A tryptophan, flanked on its helix by leucine, methionine and valine, marks the hydrophobic part of this site on the DUF4326 domain-containing protein from Puniceibacterium confluentis. All structures and binding changes here come from computer prediction, and none is a laboratory measurement.

Target: MTAPSHIQLSRAKGWRKPPEARVVARNTIFGNPWAVGADGTYCWPRGTRAGWKSSHRIPADRLTAEQAVGAFAIWIHGYSVPLWFRPDNLTPTGRRQWRDDMQARRAAIWQALILGELRALDLCCWCATDATCHADVLLALAADTRADLSRWMDLVVGEFD

Starting minibinder, 94 residues: MSEKEVLRRVLNELTFVARDFKDGEFDDAVERLKRAFSIASKAGSEFGKGVIKEFVARMVRKSSPEQSEAFKERLRAAAKTNEGLKELLDYLES

Co-folded model of the target and the binder:
Amino acid sequence: MTAPSHIQLSRAKGWRKPPEARVVARNTIFGNPWAVGADGTYCWPRGTRAGWKSSHRIPADRLTAEQAVGAFAIWIHGYSVPLWFRPDNLTPTGRRQWRDDMQARRAAIWQALILGELRALDLCCWCATDATCHADVLLALAADTRADLSRWMDLVVGEFD
Amino acid sequence: MSEKEVLRRVLNELTFVARDFKDGEFDDAVERLKRAFSIASKAGSEFGKGVIKEFVARMVRKSSPEQSEAFKERLRAAAKTNEGLKELLDYLES
Repeated sequence: MTAPSHIQLSRAKGWRKPPEARVVARNTIFGNPWAVGADGTYCWPRGTRAGWKSSHRIPADRLTAEQAVGAFAIWIHGYSVPLWFRPDNLTPTGRRQWRDDMQARRAAIWQALILGELRALDLCCWCATDATCHADVLLALAADTRADLSRWMDLVVGEFD
Repeated sequence: MSEKEVLRRVLNELTFVARDFKDGEFDDAVERLKRAFSIASKAGSEFGKGVIKEFVARMVRKSSPEQSEAFKERLRAAAKTNEGLKELLDYLES
């Protein structure tokens, strides 16, 4: 038996996802909220202009891939995310919405982990298999079955930040 | 209902309990706890009840005395007419 691994998604003709693999790309709950060129998070304040200042464009070179995966790792483990990984173009309402959305997203990922939804599965993302990818962070978390429920409780109750 | 599904539904409610508690919305938090206990009780899940009890104990332990007492006041009032909340209250006070 081989250990679960990161698999690259492909659009090549005839390519199919292995049946015992799970997609963790950005269109899933498992996607990395931080992306190259993003000003903060995949999960922006939901649909309200009151959440944004009049200007919300940031420079495209804001995050490298290594920074985006590093931010994911800090965040998913419950450590304080450095200020430069937090959006700075939000109103007070937008900042509250962002924090609520990020907390809910992290709790949902941990819920999936404790329910075994990623256990012993290869994880698929668009990243090259030799590239820094949040799928490798998820693989490590899915392999650690001890104290998953206890960790979830701590994250939700607010021992993170 | 399987133990896995009971756990999923209980954890969903507890996420919102924590949010309501942090926001000082203690009546809302108590109402969600009623739902969480009902889910576990209807399924006969002692594990599910234990998860709720441990979660609330952690939440209270990490909160300020002011928040804890305000929450417990609402919990005591609701426990007069809800057996699940009475069971929870007994656990917190044991």

That tryptophan is the target's W152, and the binder meets it with L11 from helix 1 and F55 from helix 3. Helix 1 stretches from the target's L115 to its V157, while helix 3 covers the target's M153 and its neighbours. Each mutant is made from the working design, the best so far, and compared with it.

## Mutant 1: K22N

What happens when K22N puts a shorter, neutral side chain near the end of binder helix 1?

Prediction: The mutant is expected to be a stronger binder and becomes the working design. The lysine lies against the target's V157 and hydrogen-bonds to the backbone of V156 and V157. Asparagine gives this up and rests on the target's E159. The contacts alone do not explain why that trade helps.

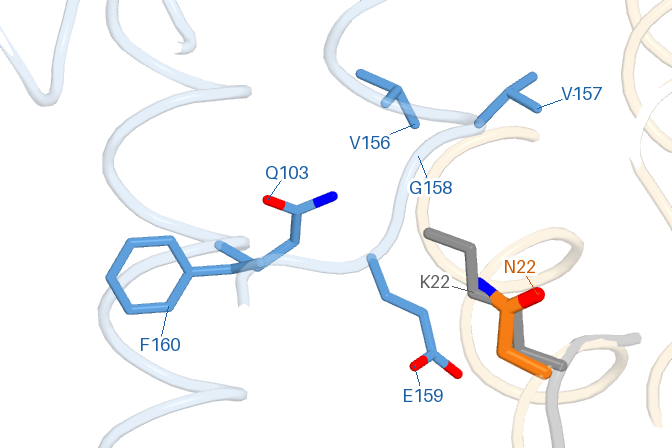
K22N near target Q103 and V156 through F160, with the old side chain gray, the new one orange and target residues blue. In every panel, a dashed line is a polar contact in that particular model; the discussion ignores those that don't recur across predictions.

## Mutant 2: R19K and N22L

How does helix 1 respond to R19K together with N22L?

Prediction: The pair is computed to be highly unfavorable. Beforehand, binder R19 grazes the target's D100 and N22 contacts its E159; afterwards, the binder cannot be placed reliably. Leucine may sit poorly beside the acidic loop residue, but the two swaps cannot be judged separately. Neither is kept.

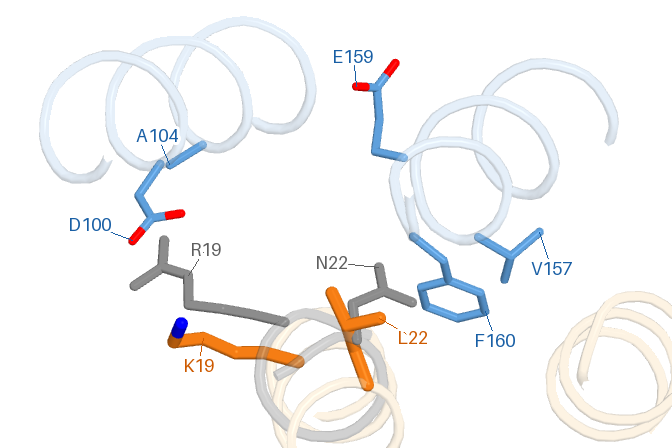
R19K and N22L with target D100, A104, V157, E159 and F160.

## Mutant 3: R8L

R8L trades a charge for a hydrophobic group early in helix 1. What follows?

Prediction: A much weaker binder is expected, so R8 stays. The arginine lies along the target's L115 and forms a salt bridge with its E117. Leucine could offer hydrophobic contact but cannot pair with a glutamate, which may be why this mutant has no dependable modelled position on the target.

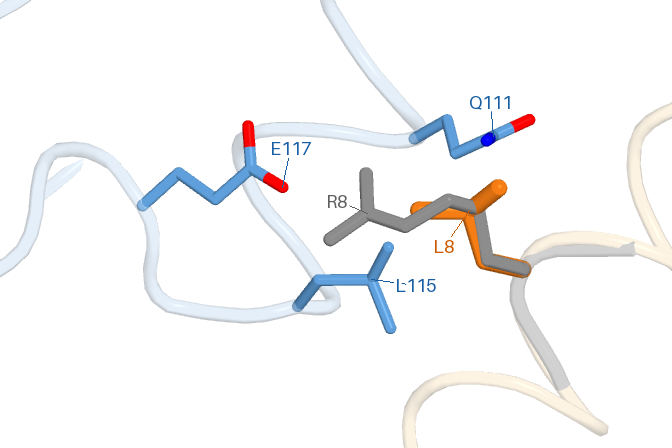
R8L laid onto the earlier design's pose, beside target Q111, L115 and E117.

## Mutant 4: R8K and M59E

What if R8K keeps the charge on helix 1 while M59E adds an acid to helix 3?

Prediction: This combination is computed to be very unfavorable and is dropped. In the working design, R8 meets the target's L115 and E117, and M59 covers its V157. The mutant's placement is too uncertain to show new contacts. Lysine may not reproduce arginine's reach, or glutamate may be costly to bury against valine; either or both could be responsible.

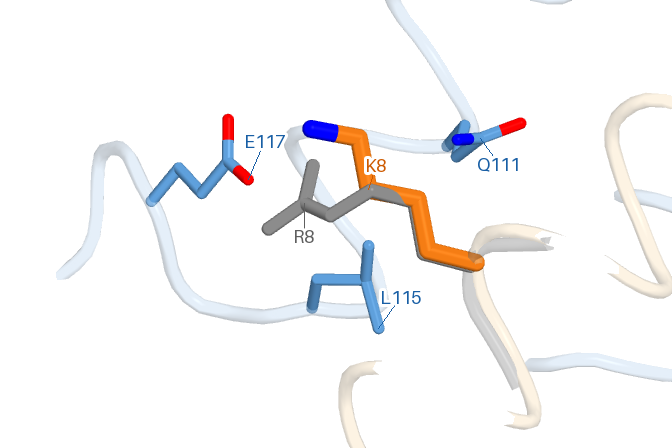
R8K overlaid on the earlier design's pose, with target Q111, L115 and E117.

## Mutant 5: A18L and R58E

A18L enlarges a side chain on helix 1, and R58E reverses a charge on helix 3. How does the pair fare?

Prediction: It is expected to give a far weaker binder and is not kept. Binder A18 sits against the target's V156. R58 hydrogen-bonds to the target's S150, leans on M153 and forms a salt bridge with D154. No trustworthy arrangement emerges for the mutant. Repulsion between the new glutamate and D154 is plausible, as is crowding by the leucine.

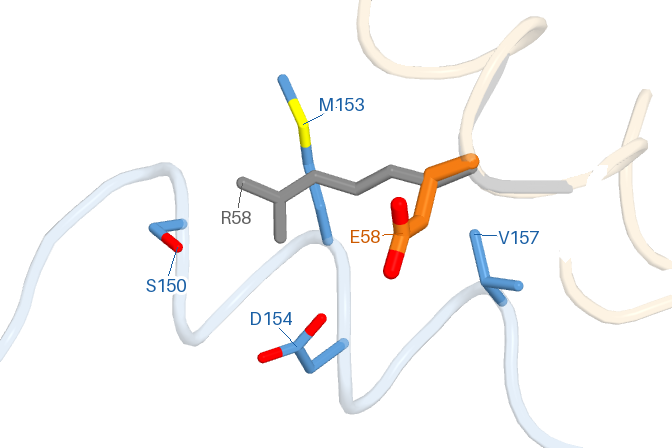
R58E placed on the earlier design's pose, among target S150, M153, D154 and V157.

## Mutant 6: L7M

Does L7M, an exchange of one hydrophobic residue for another early in helix 1, matter?

Prediction: The swap is computed to be unfavorable, and leucine remains. Leucine rests against the target's L115, which methionine only brushes. Farther along, binder N22 loses its contact with the target's E159. The flexible methionine may seat the helix differently, though that does not establish that the L115 contact is essential.

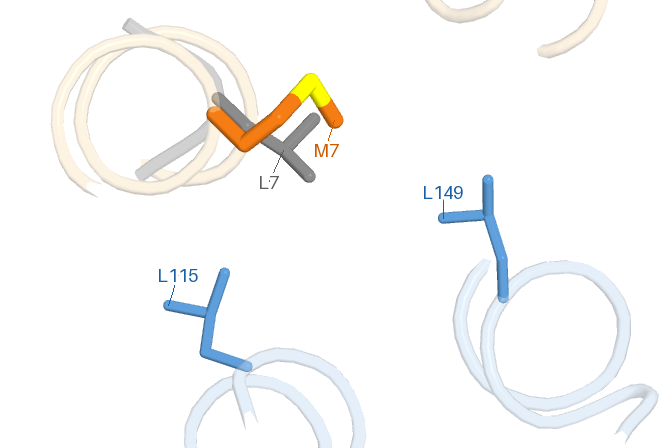
L7M beside target L115 and L149.

## Mutant 7: L11M and D23N

What comes of combining L11M, in the middle of helix 1, with D23N at its end?

Prediction: A stronger binder is expected, and both swaps enter the working design. M11 keeps leucine's contacts with the target's Q111, L149 and W152 but loses I114, while binder L7 gains L149. Binder D23 has no lasting partner, whereas N23 lies against the target's R96 and hydrogen-bonds to its D100. An amide probably suits that aspartate better than another acid does, but neither swap can take the credit alone.

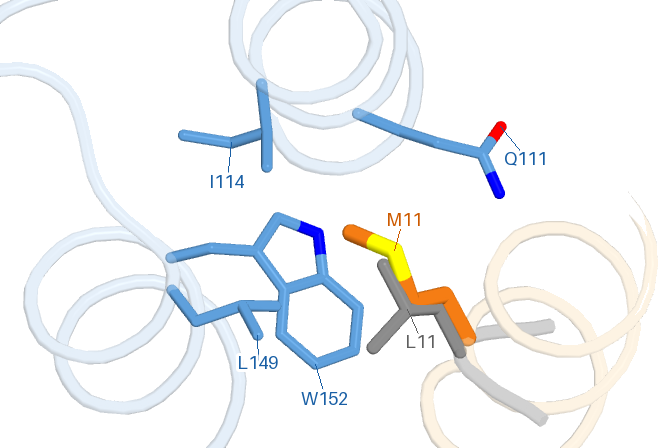
L11M among target Q111, I114, L149 and W152.

## Mutant 8: R19I

How does R19I, which replaces a long, charged side chain on helix 1 with a branched hydrophobic one, turn out?

Prediction: It is computed to be favorable and is carried forward. Arginine contacts only the target's D100, while isoleucine fits against D100, Q103 and A104. Binder T15 now reaches the target's A104 and A107, and F16 also meets A104, although R8 loses a backbone hydrogen bond with the target's Q111. The compact side chain seems to let helix 1 settle onto this alanine-bearing surface.

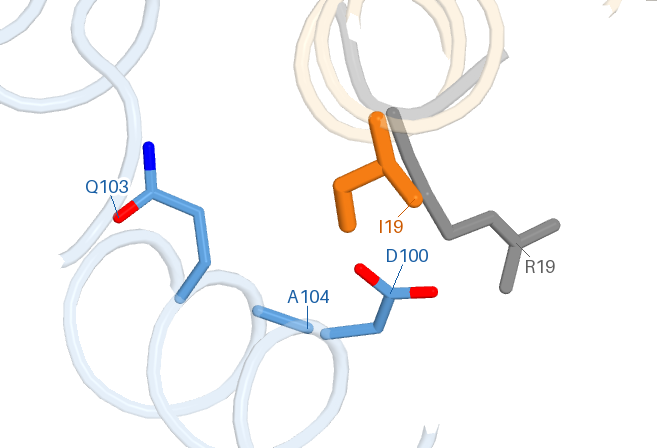
R19I with target D100, Q103 and A104.

## Mutant 9: L14F

What does L14F do by bringing an aromatic ring to the middle of helix 1?

Prediction: The mutant is expected to be a weaker binder, so L14 stays. Leucine only skims the target's W152 and V156. Phenylalanine makes fuller contact with W152, but binder F47 loses the target's L149. The ring may gain its local contact by pushing helix 3 out of position.

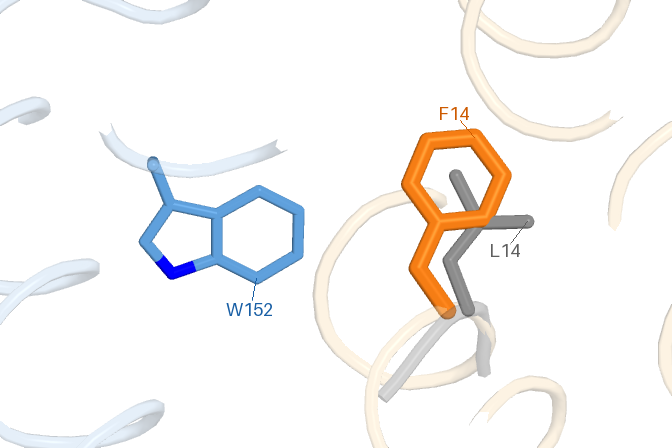
L14F next to target W152.

## Mutant 10: N12T and N22R

What is the effect of replacing two asparagines on helix 1 through N12T and N22R?

Prediction: Computed binding is about the same, and the working design stands. T12 preserves the hydrogen bond that N12 makes to the target's Q111. N22 by now only grazes the target's V157 and E159, while R22 contacts E159 and R99. Attraction to that glutamate may be offset by the like charge of R99.

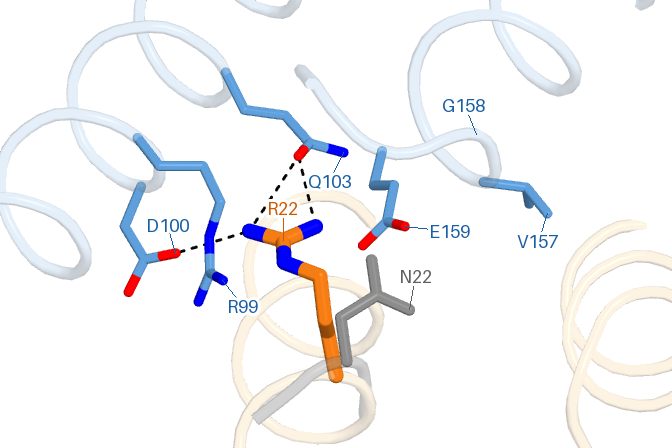
N22R with target R99, D100, Q103 and V157 through E159.

## Mutant 11: L7A and R58I

Suppose L7A trims helix 1 while R58I removes a charge from helix 3. What results?

Prediction: Little change in binding is expected, and neither swap is adopted. Alanine gives up leucine's contacts with the target's L115 and L149, and binder F47 also leaves L149. I58 retains the target's M153 and V157 but loses arginine's bonds to S150 and D154. Binder K62 forms a new salt bridge with D154, which may compensate. The contacts do not explain why the losses around position 7 cost so little overall.

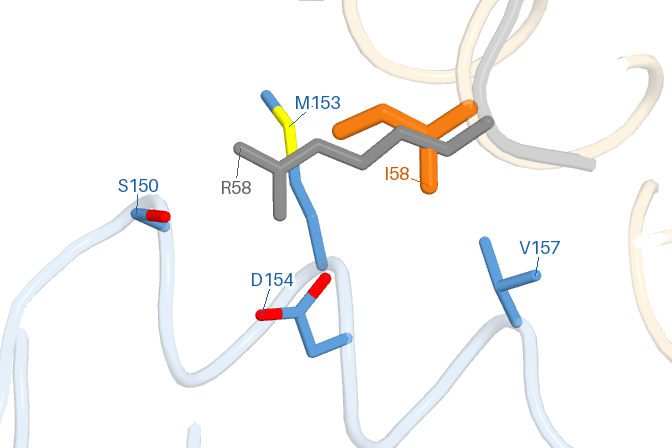
R58I beside target S150, M153, D154 and V157.

## Mutant 12: F47Y

F47Y adds a hydroxyl to a ring on helix 3. How does the design respond?

Prediction: The swap is computed to be roughly neutral, and F47 is retained. Phenylalanine sits against the target's L149, whereas tyrosine makes only glancing contact. This suggests that close packing here contributes little.

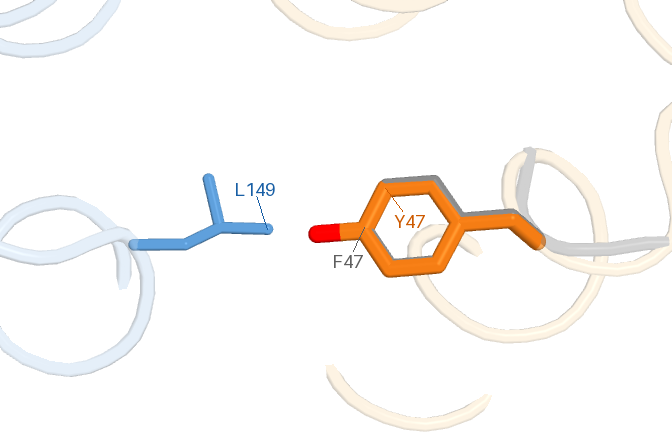
F47Y near target L149.

## Mutant 13: K62P

What happens when K62P introduces proline late in helix 3?

Prediction: The mutant is expected to bind about equally well and is not carried forward. Lysine has only faint contact with the target's D154, V157 and G158, and proline has no consistent partner. Elsewhere, binder T15 gains the target's V156. Proline usually disrupts helices, but so near the end it may have little to disturb.

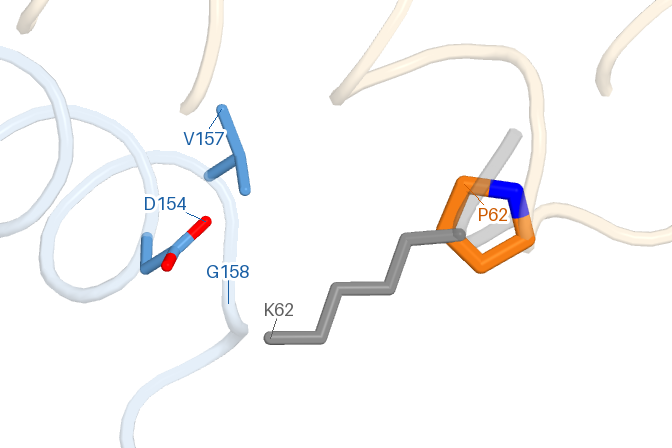
K62P with target D154, V157 and G158.

## Mutant 14: A18L

How does A18L on helix 1 fare on its own?

Prediction: It is computed to be unfavorable, so alanine stays. Alanine contacts the target's V156; leucine reaches both V156 and V157, while binder M59 loses V157. The larger residue appears to compete with helix 3 for space. The setback is smaller than in mutant 5, hinting that R58E adds harm there, although the working designs differ.

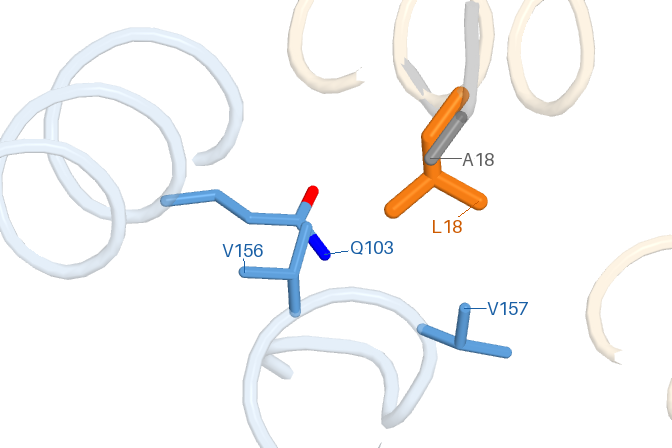
A18L beside target Q103, V156 and V157.

## Mutant 15: N23I

What does N23I do by making the end of helix 1 more hydrophobic?

Prediction: A weaker binder is expected, and N23 is kept. The asparagine lies along the target's R96 and hydrogen-bonds to R99 and D100. Isoleucine's side chain can form no such bonds and scarcely reaches R96. This charged patch seems to favor an amide, which can both donate and accept hydrogen bonds. Binder R8 regains its backbone hydrogen bond with the target's Q111, without making up the difference.

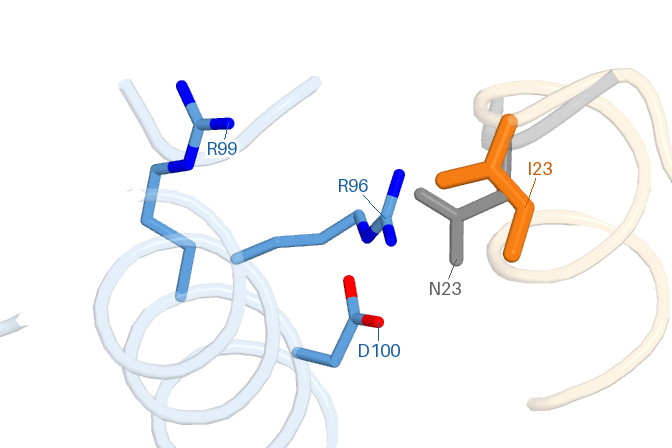
N23I with target R96, R99 and D100.

## Mutant 16: N22R

What does N22R, near the end of helix 1, do without a second swap?

Prediction: Binding is computed to be essentially unchanged, and N22 remains. Asparagine's light contacts with the target's V157 and E159 give way to an arginine close to the target's positively charged R99. Since this is tolerated, positive charge alone is unlikely to explain why lysine fares worse than asparagine in mutant 1.

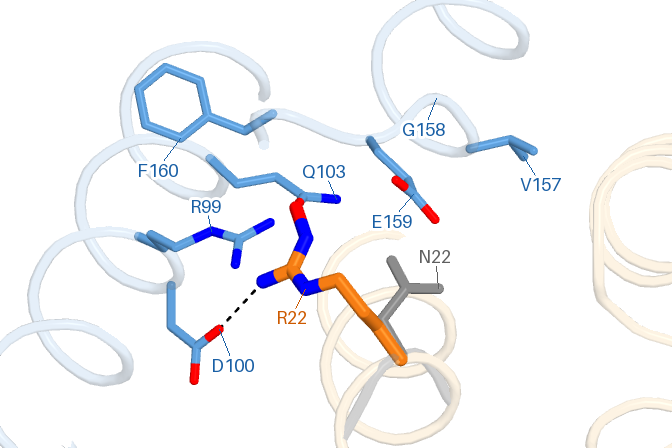
N22R among target R99, D100, Q103 and V157 through F160.

## What this target wants

The best design overall is mutant 8, which carries L11M, R19I, K22N and D23N. It is expected to be a much stronger binder than the starting design, and its interface is modelled with confidence.

Final design: MSEKEVLRRVMNELTFVAIDFNNGEFDDAVERLKRAFSIASKAGSEFGKGVIKEFVARMVRKSSPEQSEAFKERLRAAAKTNEGLKELLDYLES

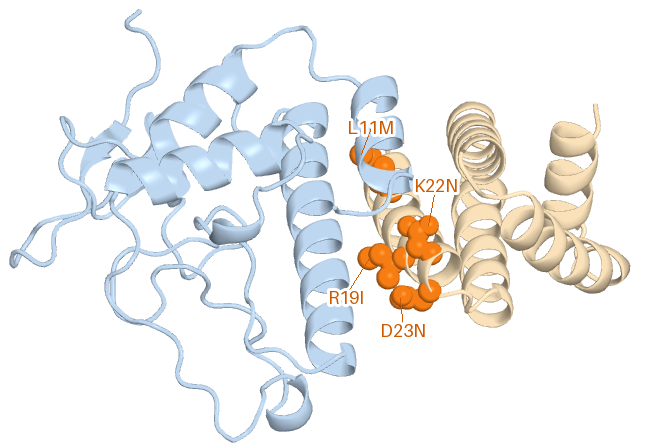
The whole final complex, with the target pale blue, the binder pale orange and the side chains that differ from the start as orange spheres.

The predictions favor a hydrophobic core with polar contacts at either end. Binder M11 and F55 meet the target's W152, while V51, F55 and M59 cover the strip formed by its M153, V156 and V157. The roles of V51 and F55 rest on the modelled structure alone. A compact hydrophobic residue at binder position 19 is favored against the target's Q103 and A104, with T15 and F16 alongside.

At one end of helix 1, the predictions favor arginine at position 8, paired with the target's E117. At the other, they favor asparagine at 23, bonded to the target's R99 and D100. Position 22 accepts asparagine or arginine, positions 47 and 62 tolerate the swaps tried, and threonine at 12 and isoleucine at 58 are tolerated within their respective double mutants.

The predictions disfavor extra bulk at binder positions 14 and 18, methionine at 7, leucine at 8 and isoleucine at 23. Acids at 58 and 59 also look risky, as does R19K with N22L, though that evidence comes only from paired swaps.